The target was the peptidoglycan-binding protein of Inconstantimicrobium porci.

Target sequence: MPYTKAYTESRFDPVKIANDYLNGDSKKIKQLQYILQALGYSFDKIDGICGPKTTKYIGELQKELGLNVDYKFGPHTIEKALALIKENW

Starting antibody Fv, numbered sequentially along each chain: VH: EVQLLESGGGLVQPGGSLRLSCAASGFTKGYLQDSWVRQAPGKGLEWVSAIRPSGGLTYYADSVKGRFTISRDNSKNTLYLQMNSLRAEDTAVYYCVKRYNTGSGGELKFDYSWGRGTTVTVSS VL: QSVLTQPPSVSEAPGQRVTIACSGSSSNIGDYPVSWYQQLPGKAPTLLIYYNNQRASGVSDRFSGSKSGTSASLAISGLQSEDEADYYCAAEDGSAGNYVFGGGTKVTVL

Here is the predicted structure of the unmutated complex.
Amino acid sequence: MPYTKAYTESRFDPVKIANDYLNGDSKKIKQLQYILQALGYSFDKIDGICGPKTTKYIGELQKELGLNVDYKFGPHTIEKALALIKENW
Amino acid sequence: EVQLLESGGGLVQPGGSLRLSCAASGFTKGYLQDSWVRQAPGKGLEWVSAIRPSGGLTYYADSVKGRFTISRDNSKNTLYLQMNSLRAEDTAVYYCVKRYNTGSGGELKFDYSWGRGTTVTVSS
Amino acid sequence: QSVLTQPPSVSEAPGQRVTIACSGSSSNIGDYPVSWYQQLPGKAPTLLIYYNNQRASGVSDRFSGSKSGTSASLAISGLQSEDEADYYCAAEDGSAGNYVFGGGTKVTVL
């Protein structure tokens, strides 16, 4: 019996959670990506697409900030991310 | 002008342990990540481990997972690498690498400071 | 061996141009910025290029970087004897979860 990637992804899908929360808003996603890049989470391009890489970075940032890792880039995560930028810049 | 100085290298038998330290001095603004990179004699560069500023996120190469532990003491501005269960293939010069943002006016510019390395030799 | 592939060596006459290829995959060069490092004999590496084509502070404009698809290139123009060194490309790798280097290229000035 093959264990399939599709089964695992359909049960827990952080990319879908992150995208649903941001409502696919390309402008908001670009702003998120710039914040991540300022904190050293590298992108080749800032494209406004919340794919697997952006979603992974959201989770890592939330863990770094001591937050629940729920992949929802909301006002509380933003506030702490900006505070970390200010502290280091 | 960040200056990095590694220490703690030496000769050790297989199965032994060593703890490397990296002391950072000079002004560091925009600190983003510390890393260890190693280079076996006559070989290329190999990334070993990294740690985020908070200390809450650590990353390891597969070749060292479960044997090496990266940590940082922010009060001493010092990076550590605890190396356990050492093997002959761990023989290398170990470099401390610090990534930081040197930009101004909202422009992102990155620099990487490397120490001069500390030598670890694992031999019977 | 190395995740990123570089030729083991390249050589050219003084004043000429040499290029160093760095071949990767969609999980690294295709999705993450490329850096280049110079390692002079007996010395620690130093950063030359970051974010594909940005020169680090103090690096001569004789050095340039570029990227297309899953391949990157470092070019050295006006080759000088002090450019004899090992050169490494590097990038993050999403599938390996970390940072990867090329195997290194020794540049010889003829």

Nothing here was measured at the bench: both the structures and the effects on binding were computed predictions.

## Trial 1: Serine in CDR-H2

The first swap was heavy-chain L57→S, in CDR-H2, where the leucine lay against target helix residues E60 and K63. Predicted affinity was essentially unchanged, and the starting design remained the reference. The serine only grazed K63, and heavy-chain L32 lost its contact with target G40, so the leucine's packing probably contributed little.

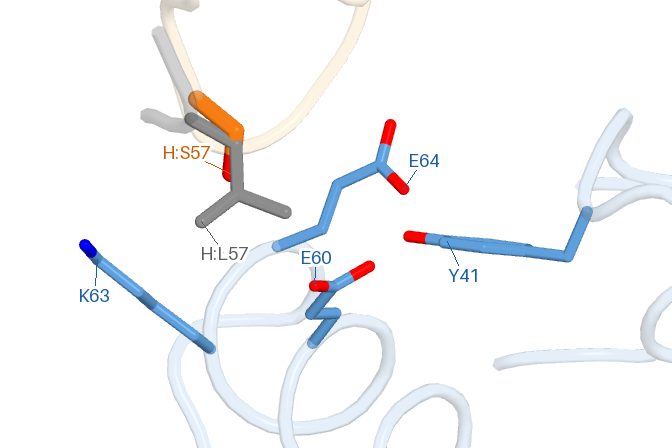
Heavy-chain L57→S is shown with the old side chain in gray, the new one in orange and target Y41, E60, K63 and E64 in blue. These views use one predicted model apiece and draw its polar contacts as dashes; the text counts only contacts that most of the models share.

## Trial 2: Two charged residues

Heavy-chain R52→L / light-chain E92→Q neutralized two charges. The arginine, in CDR-H2, hydrogen-bonded to the target's L39 backbone, lay against Y41 and E64, and formed a salt bridge with E64; the glutamate, in CDR-L3, hydrogen-bonded to target S42. The pair came out far behind in the prediction. No reliable binding pose emerged, so lost polar contacts were only a plausible cause, and neither swap could be singled out.

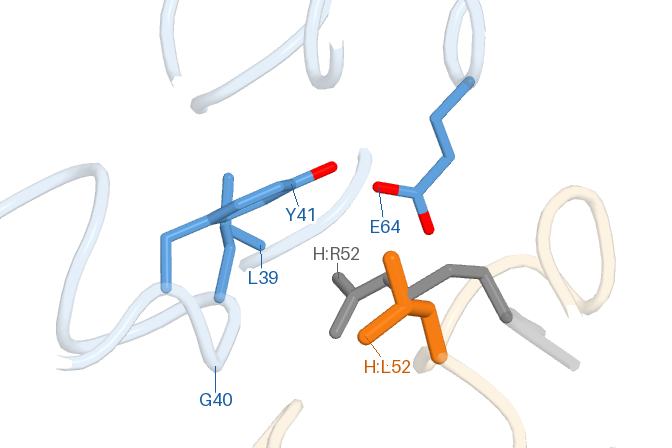
Heavy-chain R52→L is shown with target L39, G40, Y41 and E64.

## Trial 3: Phenylalanine and proline

Heavy-chain L57→F / light-chain Y32→P replaced the leucine beside target E60 and K63 and a CDR-L1 tyrosine resting on target K53. This design underperformed in silico. Both new residues made only glancing contacts. Despite some gains elsewhere, light-chain P33 lost target D44, and light-chain E92 lost its hydrogen bond to target S42. Proline may have reshaped CDR-L1, though the phenylalanine could also have been responsible.

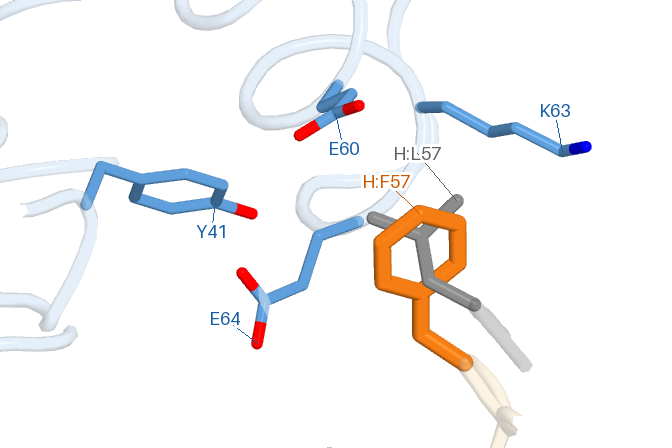
Heavy-chain L57→F appears beside target Y41, E60, K63 and E64.

## Trial 4: Both CDR1 loops

Next came heavy-chain G30→L / light-chain Y32→M. The CDR-H1 glycine shared a backbone hydrogen bond with target N88, while the tyrosine leaned on target K53. Predicted affinity was higher, and this became the reference. Leucine kept the hydrogen bond and added packing against N88, and methionine reached target S42 as well as K53. Those additions apparently outweighed a lost contact between heavy-chain K29 and target W89, although the credit could not be divided.

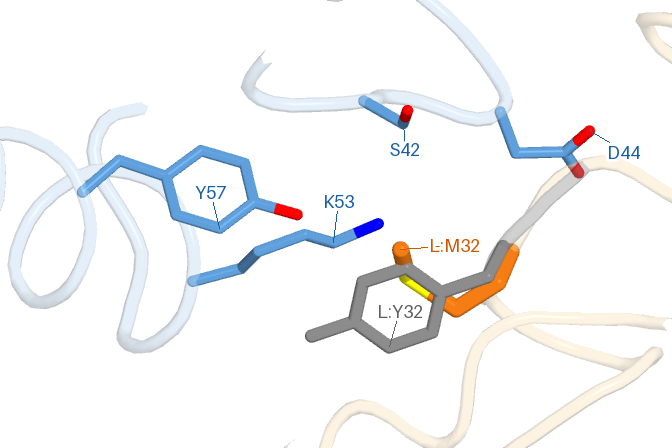
Light-chain Y32→M is drawn with target S42, D44, K53 and Y57.

## Trial 5: One methyl group

Heavy-chain G56→A altered a CDR-H2 glycine that just brushed target K63. It came out ahead in the prediction and was carried into the reference. Alanine touched K63 just as lightly, so the contacts did not explain the gain. Replacing glycine may have restrained the loop, reducing the cost of ordering it against the target.

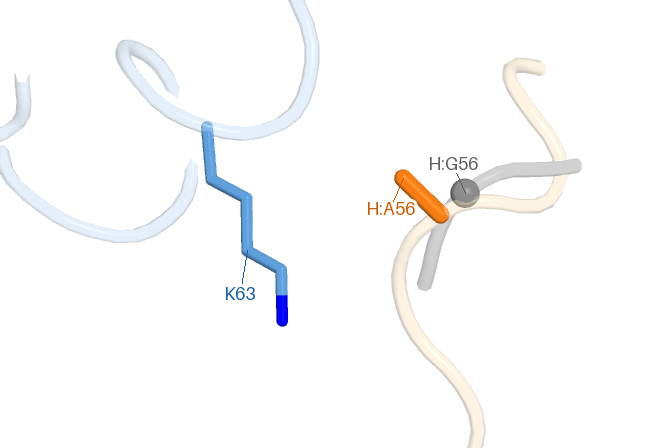
Heavy-chain G56→A is shown next to target K63.

## Trial 6: Threonine and tyrosine

Heavy-chain L30→T / L57→Y changed the leucine on target N88 and the one on target E60 and K63. Together the swaps were expected to hurt. Threonine gave up the hydrogen bond and most of the contact with N88, whereas tyrosine spread across E60, K63 and E64. Either the loss at N88 mattered, or a ring suited this helix poorly despite covering more of it.

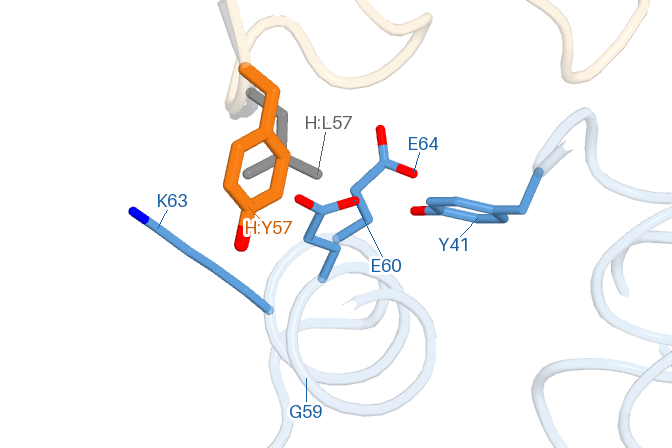
Heavy-chain L57→Y appears with target Y41, G59, E60, K63 and E64.

## Trial 7: Two prolines

Heavy-chain P53→M / light-chain P33→Y replaced a CDR-H2 proline that skimmed target E64 and a CDR-L1 proline seated on the target loop at S42, F43 and D44. Predicted affinity was lower. Yet methionine reached target L39, E64 and L84, and tyrosine kept the loop contacts while hydrogen-bonding to target Q37 and the F43 backbone. Meanwhile, light-chain D31 lost its salt bridge to target K53, and heavy-chain L32 left target G40. Disturbed neighbors and looser loops may have cost more than the new contacts returned.

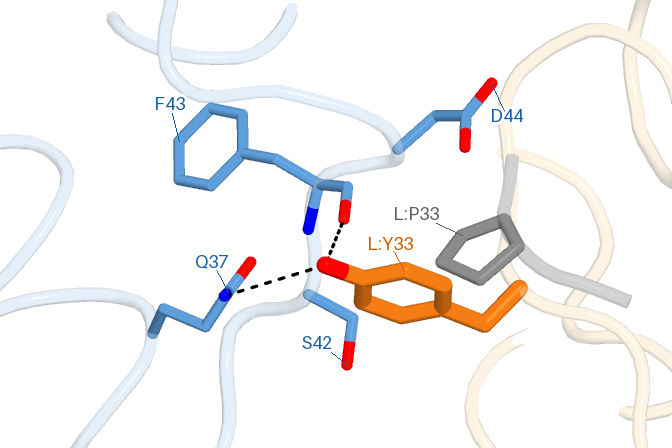
Light-chain P33→Y is shown with target Q37, S42, F43 and D44.

## Trial 8: Lysine in CDR-L1

Light-chain P33→K changed only the proline on target S42, F43 and D44. The variant fell behind the reference in the prediction. Lysine hydrogen-bonded to the F43 and D44 backbone but packed only against D44, and heavy-chain contacts with target Y34 and a hydrogen bond to target E64 disappeared. A compact, rigid ring seemed to suit this loop better than a flexible positive charge, even beside an aspartate.

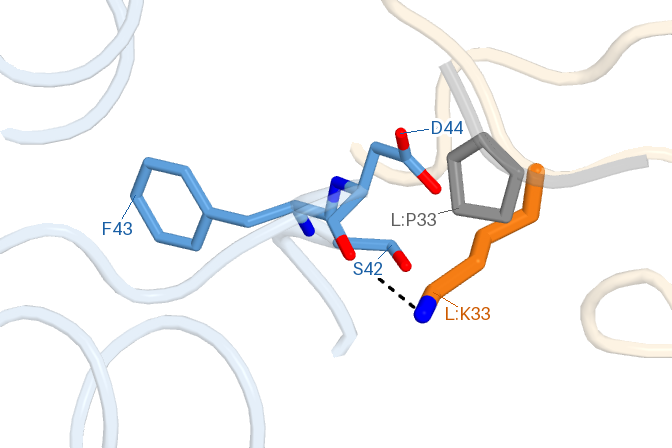
Light-chain P33→K is drawn beside target S42, F43 and D44.

## Trial 9: Two aromatic rings

Heavy-chain R52→W / light-chain P33→Y replaced the arginine spanning target L39, Y41 and E64 and the proline on target S42 through D44. The combination underperformed by a wide margin in silico. The complex could not be modelled with confidence, leaving no contacts to interpret. Tryptophan presumably could not reproduce arginine's charge and hydrogen bonding, though the tyrosine may have added to the loss.

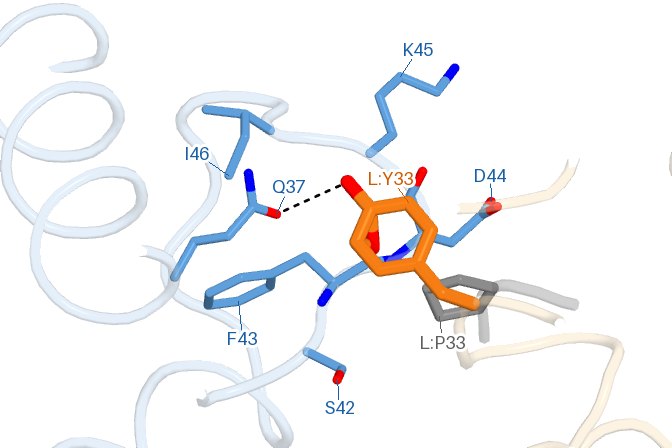
Light-chain P33→Y appears with target Q37, S42, F43, D44, K45 and I46.

## Trial 10: Valine and tryptophan

Light-chain M32→V / Y51→W changed the methionine on target S42 and K53 and a CDR-L2 tyrosine on target Q37. Predicted affinity dropped. Tryptophan still lay against Q37, but valine scarcely reached target D44 and K53. The shorter side chain was the more visible explanation, although a penalty from the larger ring could not be excluded.

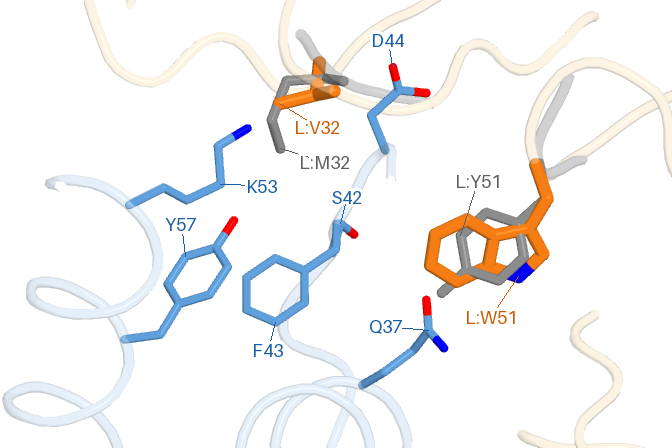
Light-chain M32→V / Y51→W is shown with target Q37, S42, F43, D44, K53 and Y57.

## Trial 11: Near the target's C-terminus

Heavy-chain L30→F / N101→G replaced the leucine on target N88 and a CDR-H3 asparagine in faint contact with target W89. The design drew level in the prediction, and the reference stood. Phenylalanine packed against N88 without the backbone hydrogen bond, glycine stayed marginal, and heavy-chain F110 picked up W89. These gains and losses may have cancelled.

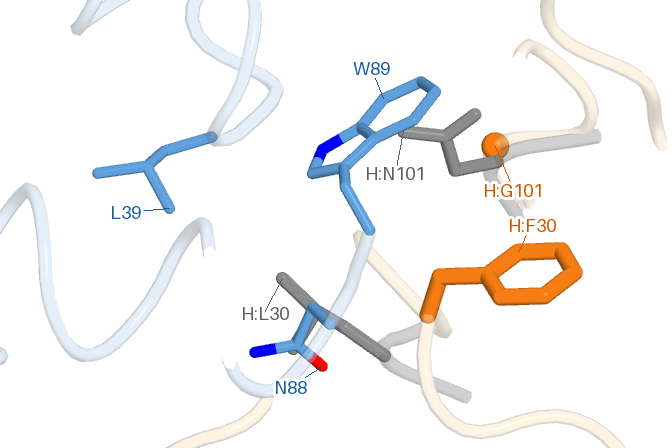
Heavy-chain L30→F / N101→G is drawn with target L39, N88 and W89.

## Trial 12: Threonine and glutamine

Heavy-chain L30→T / A56→Q put polar residues in place of the leucine on target N88 and the alanine near target K63. Predicted affinity hardly moved, and neither swap was kept. Both new residues touched the target only lightly; heavy-chain L57 gained target E64, while CDR-H3 lost target Y34. Threonine's being tolerated here cast suspicion on the tyrosine in trial 6, unless glutamine was compensating.

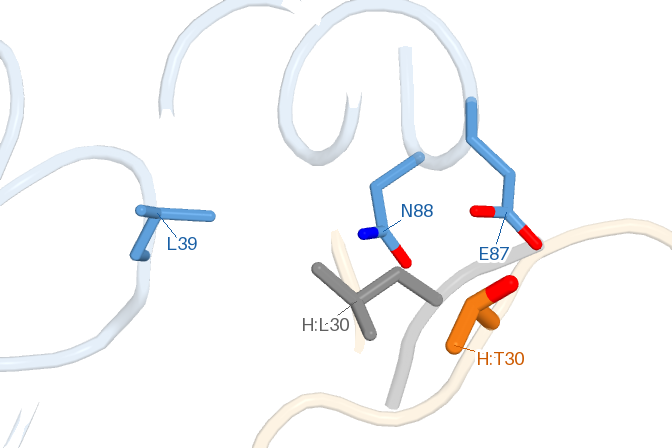
Heavy-chain L30→T appears beside target L39, E87 and N88.

## Trial 13: Leucine with serine

Heavy-chain R52→L / G105→S changed the arginine engaging target L39, Y41 and E64, along with a CDR-H3 glycine at the edge of target W89. Predicted affinity was far lower. Leucine retained only packing against E64, serine remained peripheral, and light-chain E92 lost its hydrogen bond to target S42. The likeliest cause was that a short hydrocarbon could neither donate a hydrogen bond to the target backbone nor pair with the glutamate.

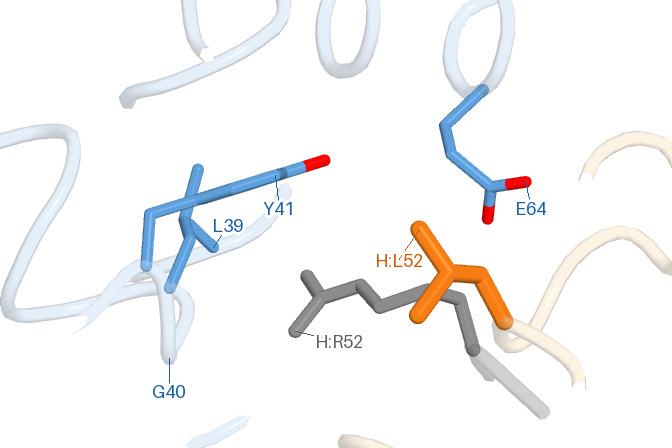
Heavy-chain R52→L is drawn among target L39, G40, Y41 and E64.

## Trial 14: Leucine with aspartate

Heavy-chain R52→L / G105→D again removed the arginine from target L39, Y41 and E64, now with aspartate replacing the glycine near target W89. It underperformed the reference in silico, though less severely than the serine version. Leucine again touched only E64, and aspartate hardly met W89. Heavy-chain A56 settled against target K63 and heavy-chain Y59 hydrogen-bonded to target E60, which may have softened the loss; how aspartate would bring that about was unclear.

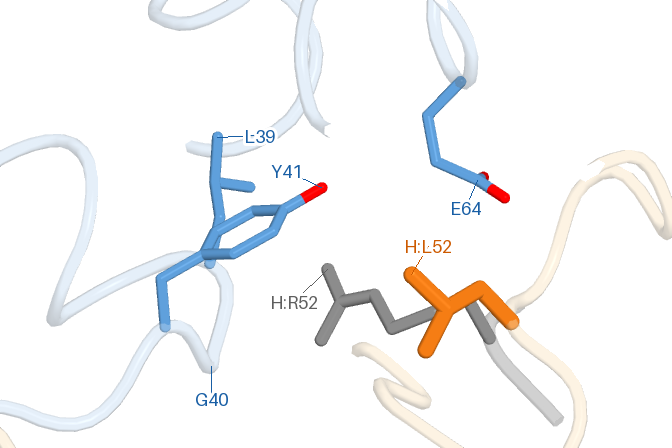
Target L39, G40, Y41 and E64 are shown around heavy-chain R52→L.

## Trial 15: Valine and arginine

Heavy-chain L57→V / N101→R shortened the leucine on target E60 and K63 and lengthened the residue grazing target W89. The pair outperformed the reference in silico and replaced it. Valine contacted E60, K63 and E64, while arginine lay against W89 and hydrogen-bonded to the target's A38 backbone. The heavy-chain A56 backbone gained a hydrogen bond to target K63, and heavy-chain Y59 gained one to target E60, although CDR-H3 lost target Y34. Valine may have let CDR-H2 sit closer while arginine bridged a gap, but neither swap was tested alone.

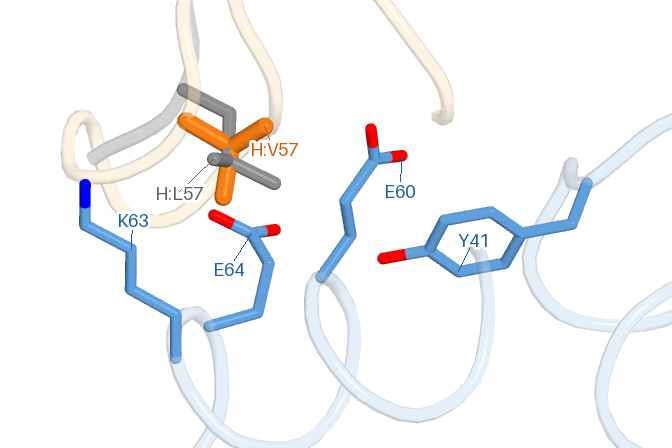
Heavy-chain L57→V is shown with target Y41, E60, K63 and E64.

## Trial 16: Two CDR-H3 positions

Heavy-chain T102→S / L108→K replaced a threonine with no persistent target contact and a leucine resting on target Q37. The swaps were expected neither to help nor to hurt, and were not retained. Neither new residue engaged the target consistently, suggesting that the leucine's contact was dispensable.

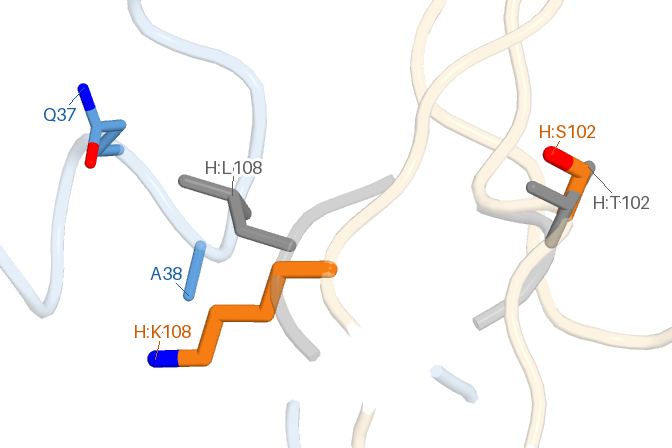
Heavy-chain T102→S / L108→K appears with target Q37 and A38.

## Trial 17: Lysine in CDR-H3

Heavy-chain L108→K changed just the leucine on target Q37. Predicted affinity stayed about the same, leaving the reference in place. Lysine merely brushed Q37, which supported the idea that this position contributed little.

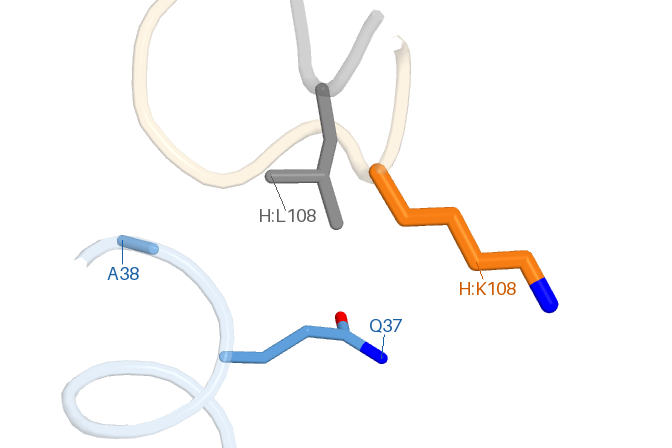
Heavy-chain L108→K is drawn beside target Q37 and A38.

## What the predictions favored

The best design came from trial 15 and finished far ahead of the start in the prediction, with a confidently modelled interface. It carried heavy-chain G30→L / G56→A / L57→V / N101→R and light-chain Y32→M.

Final sequence: VH: EVQLLESGGGLVQPGGSLRLSCAASGFTKLYLQDSWVRQAPGKGLEWVSAIRPSGAVTYYADSVKGRFTISRDNSKNTLYLQMNSLRAEDTAVYYCVKRYRTGSGGELKFDYSWGRGTTVTVSS VL: QSVLTQPPSVSEAPGQRVTIACSGSSSNIGDMPVSWYQQLPGKAPTLLIYYNNQRASGVSDRFSGSKSGTSASLAISGLQSEDEADYYCAAEDGSAGNYVFGGGTKVTVL

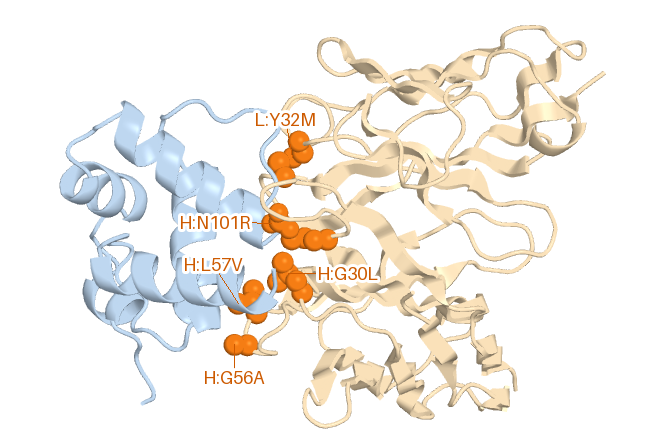
The whole final complex is shown with the target in pale blue, the binder in pale orange and the side chains that differ from the start as orange spheres.

Above all, the predictions favored keeping arginine at heavy-chain 52. In the final model it hydrogen-bonded to the target's L39 and G40 backbone and lay against Y41 and E64, without the earlier salt bridge. It was never swapped alone, but every design lacking it came out behind. Heavy-chain R99 and R101 bonded to the same stretch, at target G40 and A38, suggesting that this exposed backbone suited long hydrogen-bond donors.

Along the target helix bearing E60, K63 and E64, the favored arrangement was compact: alanine at heavy-chain 56 and valine at 57, flanked by hydrogen bonds from heavy-chain S54 and Y59. Only the alanine's benefit was isolated. At target N88, heavy-chain L30 supplied packing, though other residues were tolerated in some combinations.

Around target S42 through D44 and K53, the predictions favored proline at light-chain 33 and the reach of methionine at 32, with light-chain D31, N52, K67 and E92 providing polar partners. Heavy-chain 102 and 108 appeared permissive. The changes to avoid were replacing heavy-chain R52 or light-chain P33 and, less certainly, putting an aromatic ring at heavy-chain 57 or a short side chain at light-chain 32. Extra contacts from a larger residue did not by themselves ensure higher predicted affinity.